# Tuning an antibody Fv against a DUF1508 domain

The antibody covers a patch of strands and loops on a DUF1508 domain-containing protein from Actinomycetes, a surface mixing arginines, lysine and aspartates with a few hydrophobic side chains. All structures and effects described here come from computational prediction and may differ from real binding.

Target: MSVQVSCSGMIDPVDAINKSNVQSAVVEGRTLELRQGDVGGVQHAWARLSDAHDGDVVWLEISGDGGKTWIKCDRRTIRAGRRNYTDAQRTVNDAQVCMRAVAQLGDSRYQTAAWC

Starting Fv: VH: QVQLVESGGGLVQPGGSLRLSCAASGFIIRYSDMSWVRQAPGKGLEWVSAIESGGGDTYYADSVKGRFTISRDNSKNTLYLQMNSLRAEDTAVYYCARESQYISDSFPLEVWGQGTLVTVSS VL: QSALTQPASVSGSPGQSITISCTGTSSGGINYNYISWYQQHPGKAPKLMIYGASSRPSGVSNRFSGSKSGNTASLTISGLQAGDEADYYCSSSSIRELSYVFGTGTKVEIK

Modelled complex:
């Protein structure tokens, strides 16, 4: 009753259009965002950490069992002059496939609500 | 079957250089956070270096900073450790290890290779 | 001077329970929520036994259990068997810096 999920096939969403936040949370002065947008006519989602500090960590989490278990995809440490967002994964029109954005700020971990 | 196989260990003189390889099979190294861990003869485990899956940032124990370089070649599905300016205290079995991708309160080193011995001696 | 101190050895009789402690200092920024335990037989690679202080990976016997209190994490082995004779290491990870600290190691002996 679960869908197999993986980090394979993720792409840079730099050229995504119709972008918006589908989930967000303000955490320790940063904004943790689950973004969506279209790349080549196909909806994708990715994680972004706005107002981040050097050394903050962001990744995308994907679930195939409705948010019971998650895999970590594309963990990135944020540095000056580099991306504050992950590669993007194709969304799936299936309630079992969920995504969320996750950040590690020092010793504390934060996440958005799941988006299925 | 997920597997890691280290190679490239051997005998080297102090001040010398050596490159270790870790061939991965059963998973794609590009999307894995990977580490090197060493163990001197009769001693405990010591973390050496890690490479981040996204962006490729690298991290080092203070004992090896400036001398060792972790890298990967995604087309060969292989992790490397370039060791320069070797010292006697670098003598150890070197393991590569993969961090668990599955979410928990920690991200332990889940998959380990069998190790390759590096001996630094005159 | 390791940030995680373990006893050098612990012994027990077959069928008994033993506990291995892993104690951190108050300095050094160690997050005890990220404690893992590894088993290592002589000449072999370490094997993950416990993560997240108390969780078992698939395929690890329920004779192995982990706990934490204050600055101390503990690994308990119940129903001690000859195959449990090995070295055991606790470890703390830093997700932010993608780094690990290993404890000093404990040799488990069966008498």
């Amino acid at each position: 009753m679960s869908v197999q999920v993986s980090c394979s096939g993720m792409i840079d969403p730099v050229d995504a259009i119709n972008k918006s936040n589908v989930q967000s949370a303000v955490v320790e002065g940063r904004t943790l965002e689950l973004r969506q947008g279209d790349v080549g006519g196909v909806q994708h989602a990715w994680a972004r950490l706005s107002d981040a500090h050097d050394g903050d960590v962001v990744w995308l989490e994907i679930s195939g069992d409705g948010g019971k278990t998650w895999i970590k995809c594309d963990r990135r440490t944020i540095r000056a002059g580099r991306r504050n967002y992950t590669d993007a994964q194709r969304t799936v029109n299936d309630a079992q496939v969920c995504m969320r954005a996750v950040a590690q700020l020092g010793d504390s971990r934060y996440q958005t609500a799941a988006w299925c | 079957q997920v597997q890691l196989v280290e190679s490239g260990g051997g005998l080297v003189q102090p001040g010398g250089s050596l490159r270790l390889s870790c061939a991965a099979s059963g998973f794609i190294i590009r999307y894995s956070d990977m580490s090197w861990v060493r163990q001197a003869p009769g001693k405990g485990l010591e973390w050496v270096s890690a490479i981040e899956s996204g962006g490729g940032d690298t991290y080092y124990a203070d004992s090896v900073k400036g001398r060792f370089t972790i890298s990967r070649d995604n087309s060969k599905n292989t992790l490397y450790l370039q060791m320069n300016s070797l010292r006697a205290e670098d003598t150890a079995v070197y393991y590569c290890a993969r961090e668990s991708q599955y979410i928990s309160d920690s991200f332990p080193l889940e998959v380990w290779g069998q190790g390759t011995l590096v001996t630094v001696s005159s | 001077q390791s940030a995680l101190t373990q006893p050098a050895s612990v012994s027990g009789s077959p069928g008994q329970s033993i506990t291995i402690s892993c104690t951190g200092t108050s300095s050094g920024g160690i997050n005890y929520n990220y404690i893992s335990w590894y088993q290592q037989h002589p000449g072999k690679a370490p094997k993950l036994m416990i993560y997240g202080a108390s969780s078992r990976p698939s395929g690890v016997s329920n004779r192995f259990s982990g706990s934490k209190s204050g600055n101390t994490a503990s690994l308990t082995i119940s129903g001690l068997q000859a195959g449990d004779e090995a070295d055991y290491y606790c470890s703390s990870s830093s997700i932010r810096e993608l780094s690990y600290v290993f404890g000093t190691g404990t040799k488990v002996e069966i008498k």

Numbering runs sequentially along each chain. Each variant is built on, and compared with, the best design so far, called the reference.

## 1. Heavy-chain I28T, E52Q and F107L

Heavy-chain I28 grazes target S8, E52 salt-bridges R75 and hydrogen-bonds to T77, and F107 packs against W59, K72 and R109. For this variant, we'd expect stronger binding than at the start, and it becomes the reference.

T28 hydrogen-bonds to target S8, Q52 keeps the T77 bonds without the salt bridge, and L107 rests on R75. Heavy-chain D33 switches from target K72 to R75, perhaps replacing the lost charge pair. The gain cannot yet be assigned to one mutation.

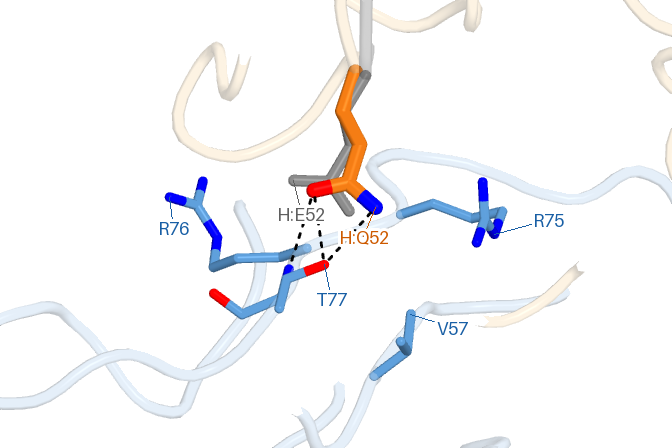
Heavy-chain E52Q beside target R75, R76 and T77, with the old side chain gray, the new one orange and target residues blue. Here and below, any dashes link polar atoms that lie close in one sampled model; the text counts only contacts that most of the models share.

## 2. Heavy-chain D33I, G54W and I103V

Heavy-chain D33 pairs with target R75, G54 bonds backbone to backbone with R75, and the I103 backbone bonds to K72. These mutations likely disfavor complex formation strongly.

No reliable pose emerges. Losing a salt bridge or forcing tryptophan into a close backbone contact could each be responsible.

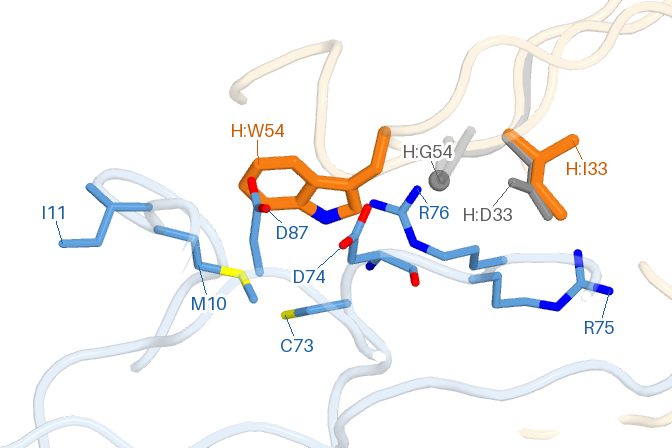
Heavy-chain G54W and D33I, overlaid on the reference pose near target D74, R75 and R76.

## 3. Heavy-chain R30S, S53Y and Y59L

Heavy-chain R30 salt-bridges target D74 and D87, S53 hydrogen-bonds to the R75 backbone, and Y59 brushes T77 and R79. Against the target, this form is predicted to perform far worse than the reference.

The antibody cannot be placed with confidence. Serine cannot replace arginine's charge, and tyrosine may be too large at 53.

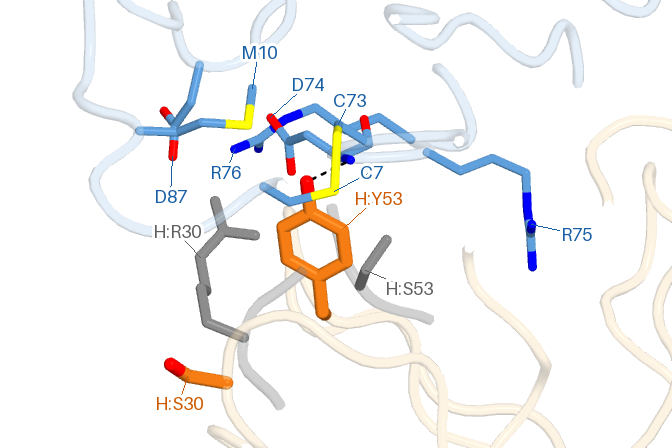
Heavy-chain S53Y and R30S near target D74, R75 and D87.

## 4. Heavy-chain Y31K, G55D and Y59N

Heavy-chain Y31 packs against target C7, M10, D74 and D87, hydrogen-bonding to D87 and the M10 backbone. G55 skims R76 and R82, and Y59 skims T77 and R79. According to the prediction, the variant is much worse at holding the target.

K31 salt-bridges target D74 and D87, and D55 pairs with R76, while N59 finds no steady partner. The new charge pairs apparently cannot repay the losses, which include Y31's broad packing and the heavy-chain R30 bridge to D74.

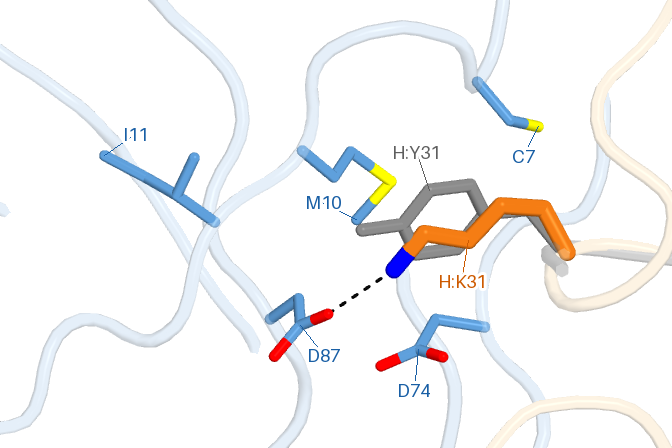
Heavy-chain Y31K among target C7, M10, D74 and D87.

## 5. Heavy-chain Y102T

Heavy-chain Y102 packs against target I71. Carrying Y102T, the modelled complex appears more stable, and this variant becomes the reference.

T102 only grazes target W70 and I71, while light-chain R96 shifts from G106 to D54 and G55. The contacts offer no clear explanation, though a smaller residue may let the loop settle more comfortably.

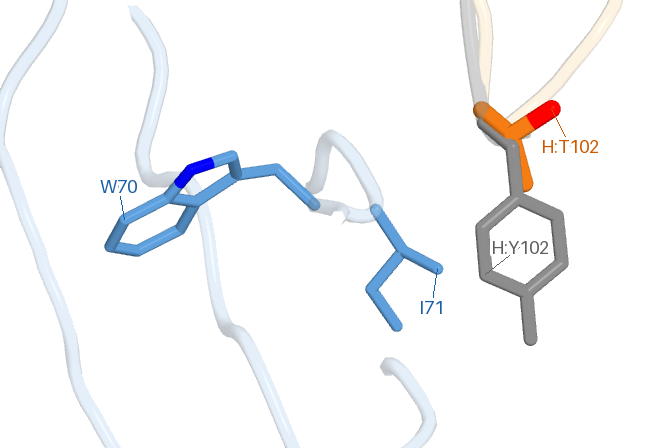
Heavy-chain Y102T beside target W70 and I71.

## 6. Heavy-chain D57E

Heavy-chain D57 salt-bridges target R79 and R82. We'd expect D57E to bind on par with the reference, which stays unchanged.

E57 keeps only the R79 bridge, and heavy-chain Y59 loses a hydrogen bond to that arginine. This basic patch seems to accept either acid.

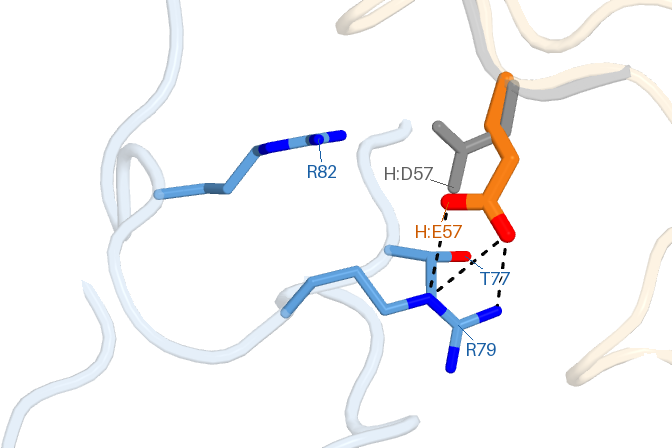
Heavy-chain D57E near target R79 and R82.

## 7. Heavy-chain T28I, Q101V and T102Y

Heavy-chain T28 hydrogen-bonds to target S8, Q101 bonds backbone to backbone with K72, and T102 lightly touches W70 and I71. Together, the mutations likely disfavor complex formation.

I28 trades the hydrogen bond for packing, V101 keeps the backbone bond, and both V101 and Y102 lean on target I71. Undoing the helpful Y102T mutation may account for some of the loss.

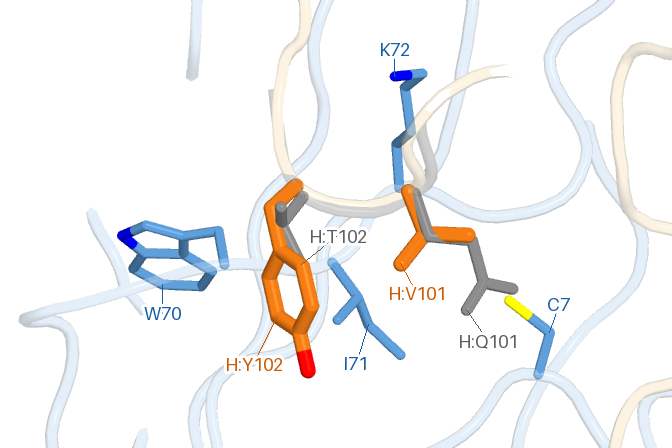
Heavy-chain Q101V and T102Y near target W70, I71 and K72.

## 8. Heavy-chain T102F

Heavy-chain T102 makes only slight contact with target W70 and I71. The T102F form is predicted to perform worse than the reference.

F102 packs on target I71, as tyrosine did, and light-chain R96 returns to G106. Both aromatics trail threonine, suggesting that the ring is the problem, rather than tyrosine's hydroxyl.

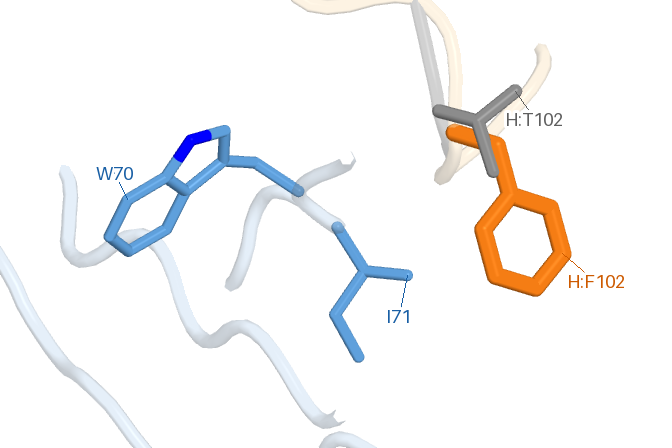
Heavy-chain T102F beside target W70 and I71.

## 9. Heavy-chain G54N and E99T, light-chain L98K

Heavy-chain G54 bonds to the target R75 backbone, heavy-chain E99 salt-bridges K72, and light-chain L98 grazes R75. The prediction makes this variant far worse at holding the target.

It yields no dependable pose. Possible causes are crowding at 54, the missing acid at 99 and a new positive charge near target R75.

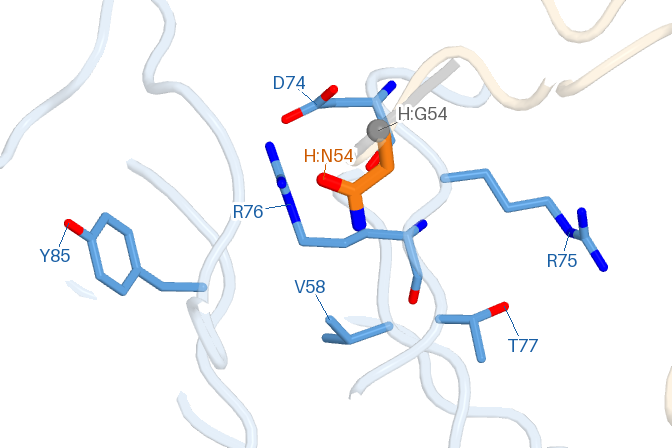
Heavy-chain G54N, overlaid on the reference pose near target R75, R76 and T77.

## 10. Heavy-chain Y31S, Q52G and L107F

Heavy-chain Y31 covers target C7, M10, D74 and D87. Q52 packs on R75 and R76 and bonds to T77, while L107 rests on R75. With these mutations, the modelled complex appears far less stable than the reference.

The binding pose is uncertain. Shrinking two well-connected side chains at once plausibly removes too much of the interface.

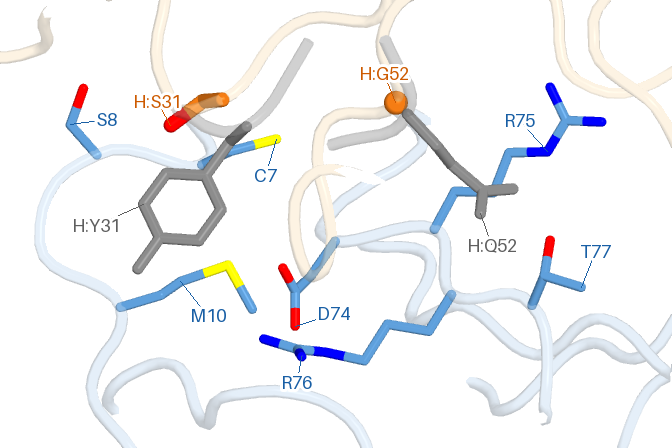
Heavy-chain Y31S and Q52G near target M10, D74, R75 and T77.

## 11. Heavy-chain S104T

Heavy-chain S104 hydrogen-bonds to target E61 and R109. For S104T, we'd expect stronger binding, and it becomes the reference.

T104 packs against target E61 and W70 instead. Its extra methyl group may supply a snug fit worth more than the hydrogen bonds. Light-chain R96 lets go of target D54 and G55, so those contacts seem dispensable.

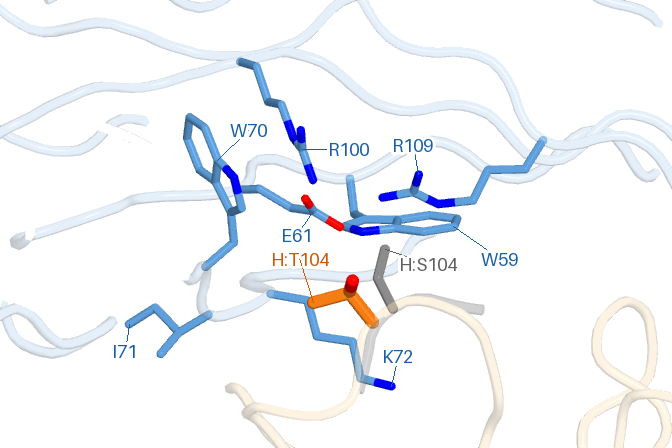
Heavy-chain S104T among target E61, W70 and R109.

## 12. Heavy-chain R30E, T104N and L107P

Heavy-chain R30 pairs with target D74 and D87, T104 packs on E61 and W70, and L107 on R75. This combination likely disfavors complex formation sharply.

E30 puts a negative charge near target D87, probably turning attraction into repulsion. N104 hydrogen-bonds to E61 and K72 but leaves W70, and P107 only brushes K72. Each could contribute.

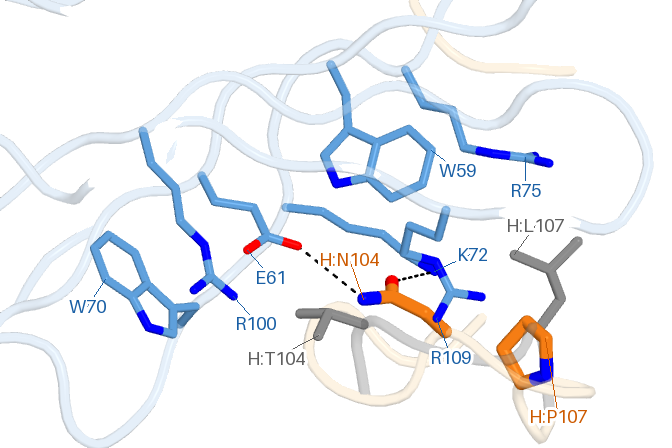
Heavy-chain T104N and L107P near target E61, W70, K72 and R75.

## 13. Heavy-chain Q52Y and L107Q, light-chain I95Y

Heavy-chain Q52 bonds to target T77 and, like L107, packs on R75. Light-chain I95 packs on Q104 and bonds to R75 through its backbone. This form is predicted to perform far worse than the reference.

Y52 still packs on target R75 but loses the T77 bonds, Q107 hardly reaches R75, and light-chain Y95 keeps only Q104. Disturbing three neighbors of R75 probably loosens the center of the interface.

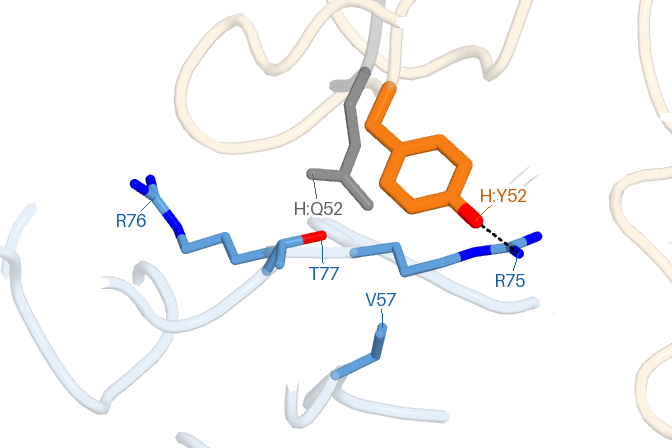
Heavy-chain Q52Y beside target R75, R76 and T77.

## 14. Heavy-chain S53D

Heavy-chain S53 hydrogen-bonds to the backbone of target R75. According to the prediction, S53D makes the antibody much worse at holding the target.

D53 bonds to the backbone of target D74 and R75, but sits close to D74's negative charge. Heavy-chain Y31 also loses its hold on D74 and D87. The larger, charged side chain probably both repels and disrupts its neighbors.

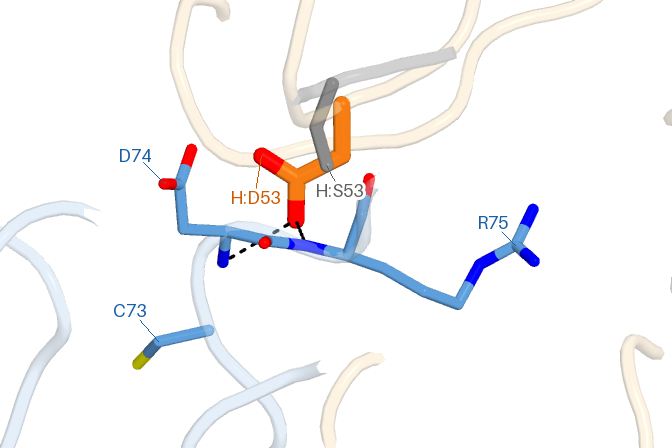
Heavy-chain S53D beside target D74 and R75.

## 15. Heavy-chain Q52E

Heavy-chain Q52 packs on target R75 and R76 and hydrogen-bonds to T77. Carrying Q52E, the modelled complex appears less stable than the reference.

E52 regains the R75 salt bridge, but heavy-chain L107 loses its packing on R75, and T104 on W70. With heavy-chain D33 already paired to R75, a second acid may not repay the cost of shedding its water. This reversal suggests that E52Q contributed to the first variant's gain.

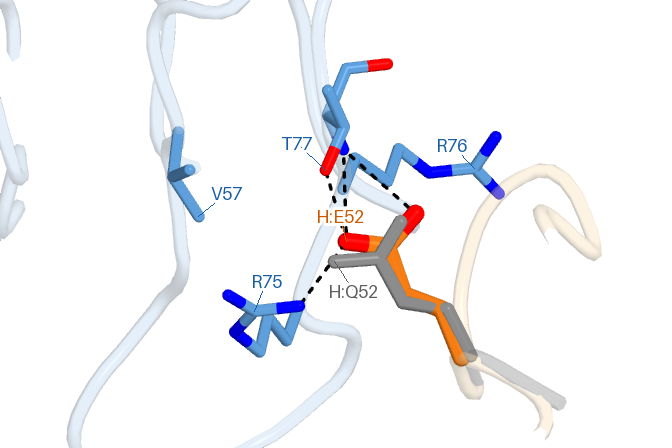
Heavy-chain Q52E beside target R75, R76 and T77.

## 16. Heavy-chain S53D, G55D and L107I

Heavy-chain S53 bonds to the target R75 backbone, G55 skims R76 and R82, and L107 packs on R75. We'd expect this variant to bind far more weakly than the reference.

D55 salt-bridges target R76 and R82, but D53 again sits next to D74, and I107 merely grazes K72. Heavy-chain Q52 loses its packing too. S53D was very costly alone and may explain much of the drop.

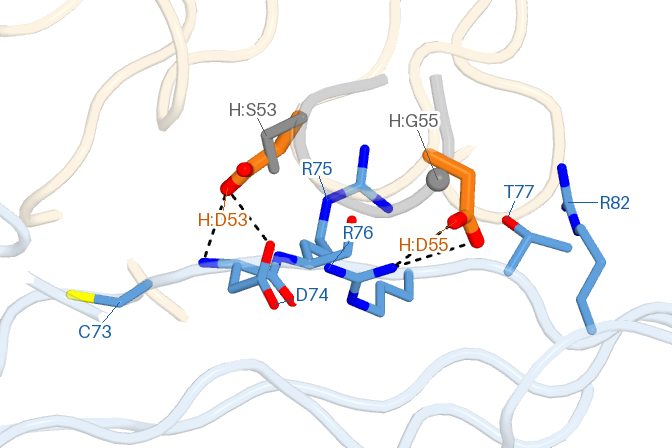
Heavy-chain S53D and G55D near target D74, R75, R76 and R82.

## What this target wants

The best design is variant 11, carrying heavy-chain I28T, E52Q, Y102T, S104T and F107L. Its interface is modelled with confidence, and it is predicted to bind far better than the starting Fv.

Final Fv: VH: QVQLVESGGGLVQPGGSLRLSCAASGFTIRYSDMSWVRQAPGKGLEWVSAIQSGGGDTYYADSVKGRFTISRDNSKNTLYLQMNSLRAEDTAVYYCARESQTITDSLPLEVWGQGTLVTVSS VL: QSALTQPASVSGSPGQSITISCTGTSSGGINYNYISWYQQHPGKAPKLMIYGASSRPSGVSNRFSGSKSGNTASLTISGLQAGDEADYYCSSSSIRELSYVFGTGTKVEIK

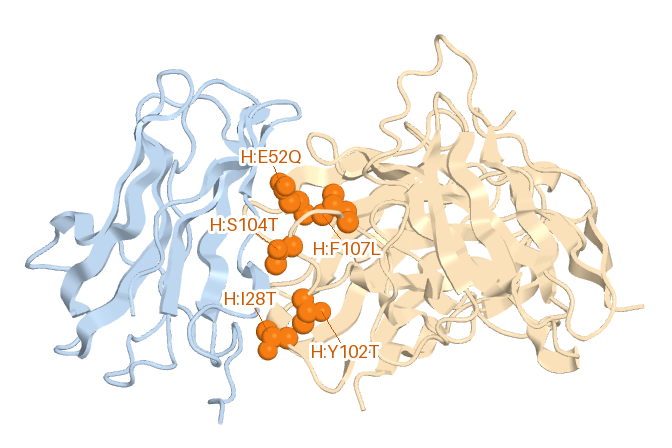
The final complex, with the target pale blue, the antibody pale orange and side chains that differ from the start as orange spheres.

The predictions favor an interface centered on target K72 and R75. Heavy-chain E99 and several CDR-H3 backbone groups hold K72, while heavy-chain D33, Q52, S53, G54 and L107 and light-chain I95 surround R75. On either flank, heavy-chain R30 and Y31 meet target D74 and D87, and an acid at heavy-chain 57 meets R79.

Single mutations give the firmest guidance. In the heavy chain, they favor neutral glutamine at 52, serine over aspartate at 53, threonine over an aromatic at 102, and threonine over serine at 104, with either acid acceptable at 57. Keeping arginine at 30, tyrosine at 31, glycine at 54 and leucine at 107 also looks prudent, though these were only changed in combinations.

The predictions argue against acids beside target D74 and D87, aromatic bulk at heavy-chain 102 against I71, and adding salt bridges at the expense of existing packing.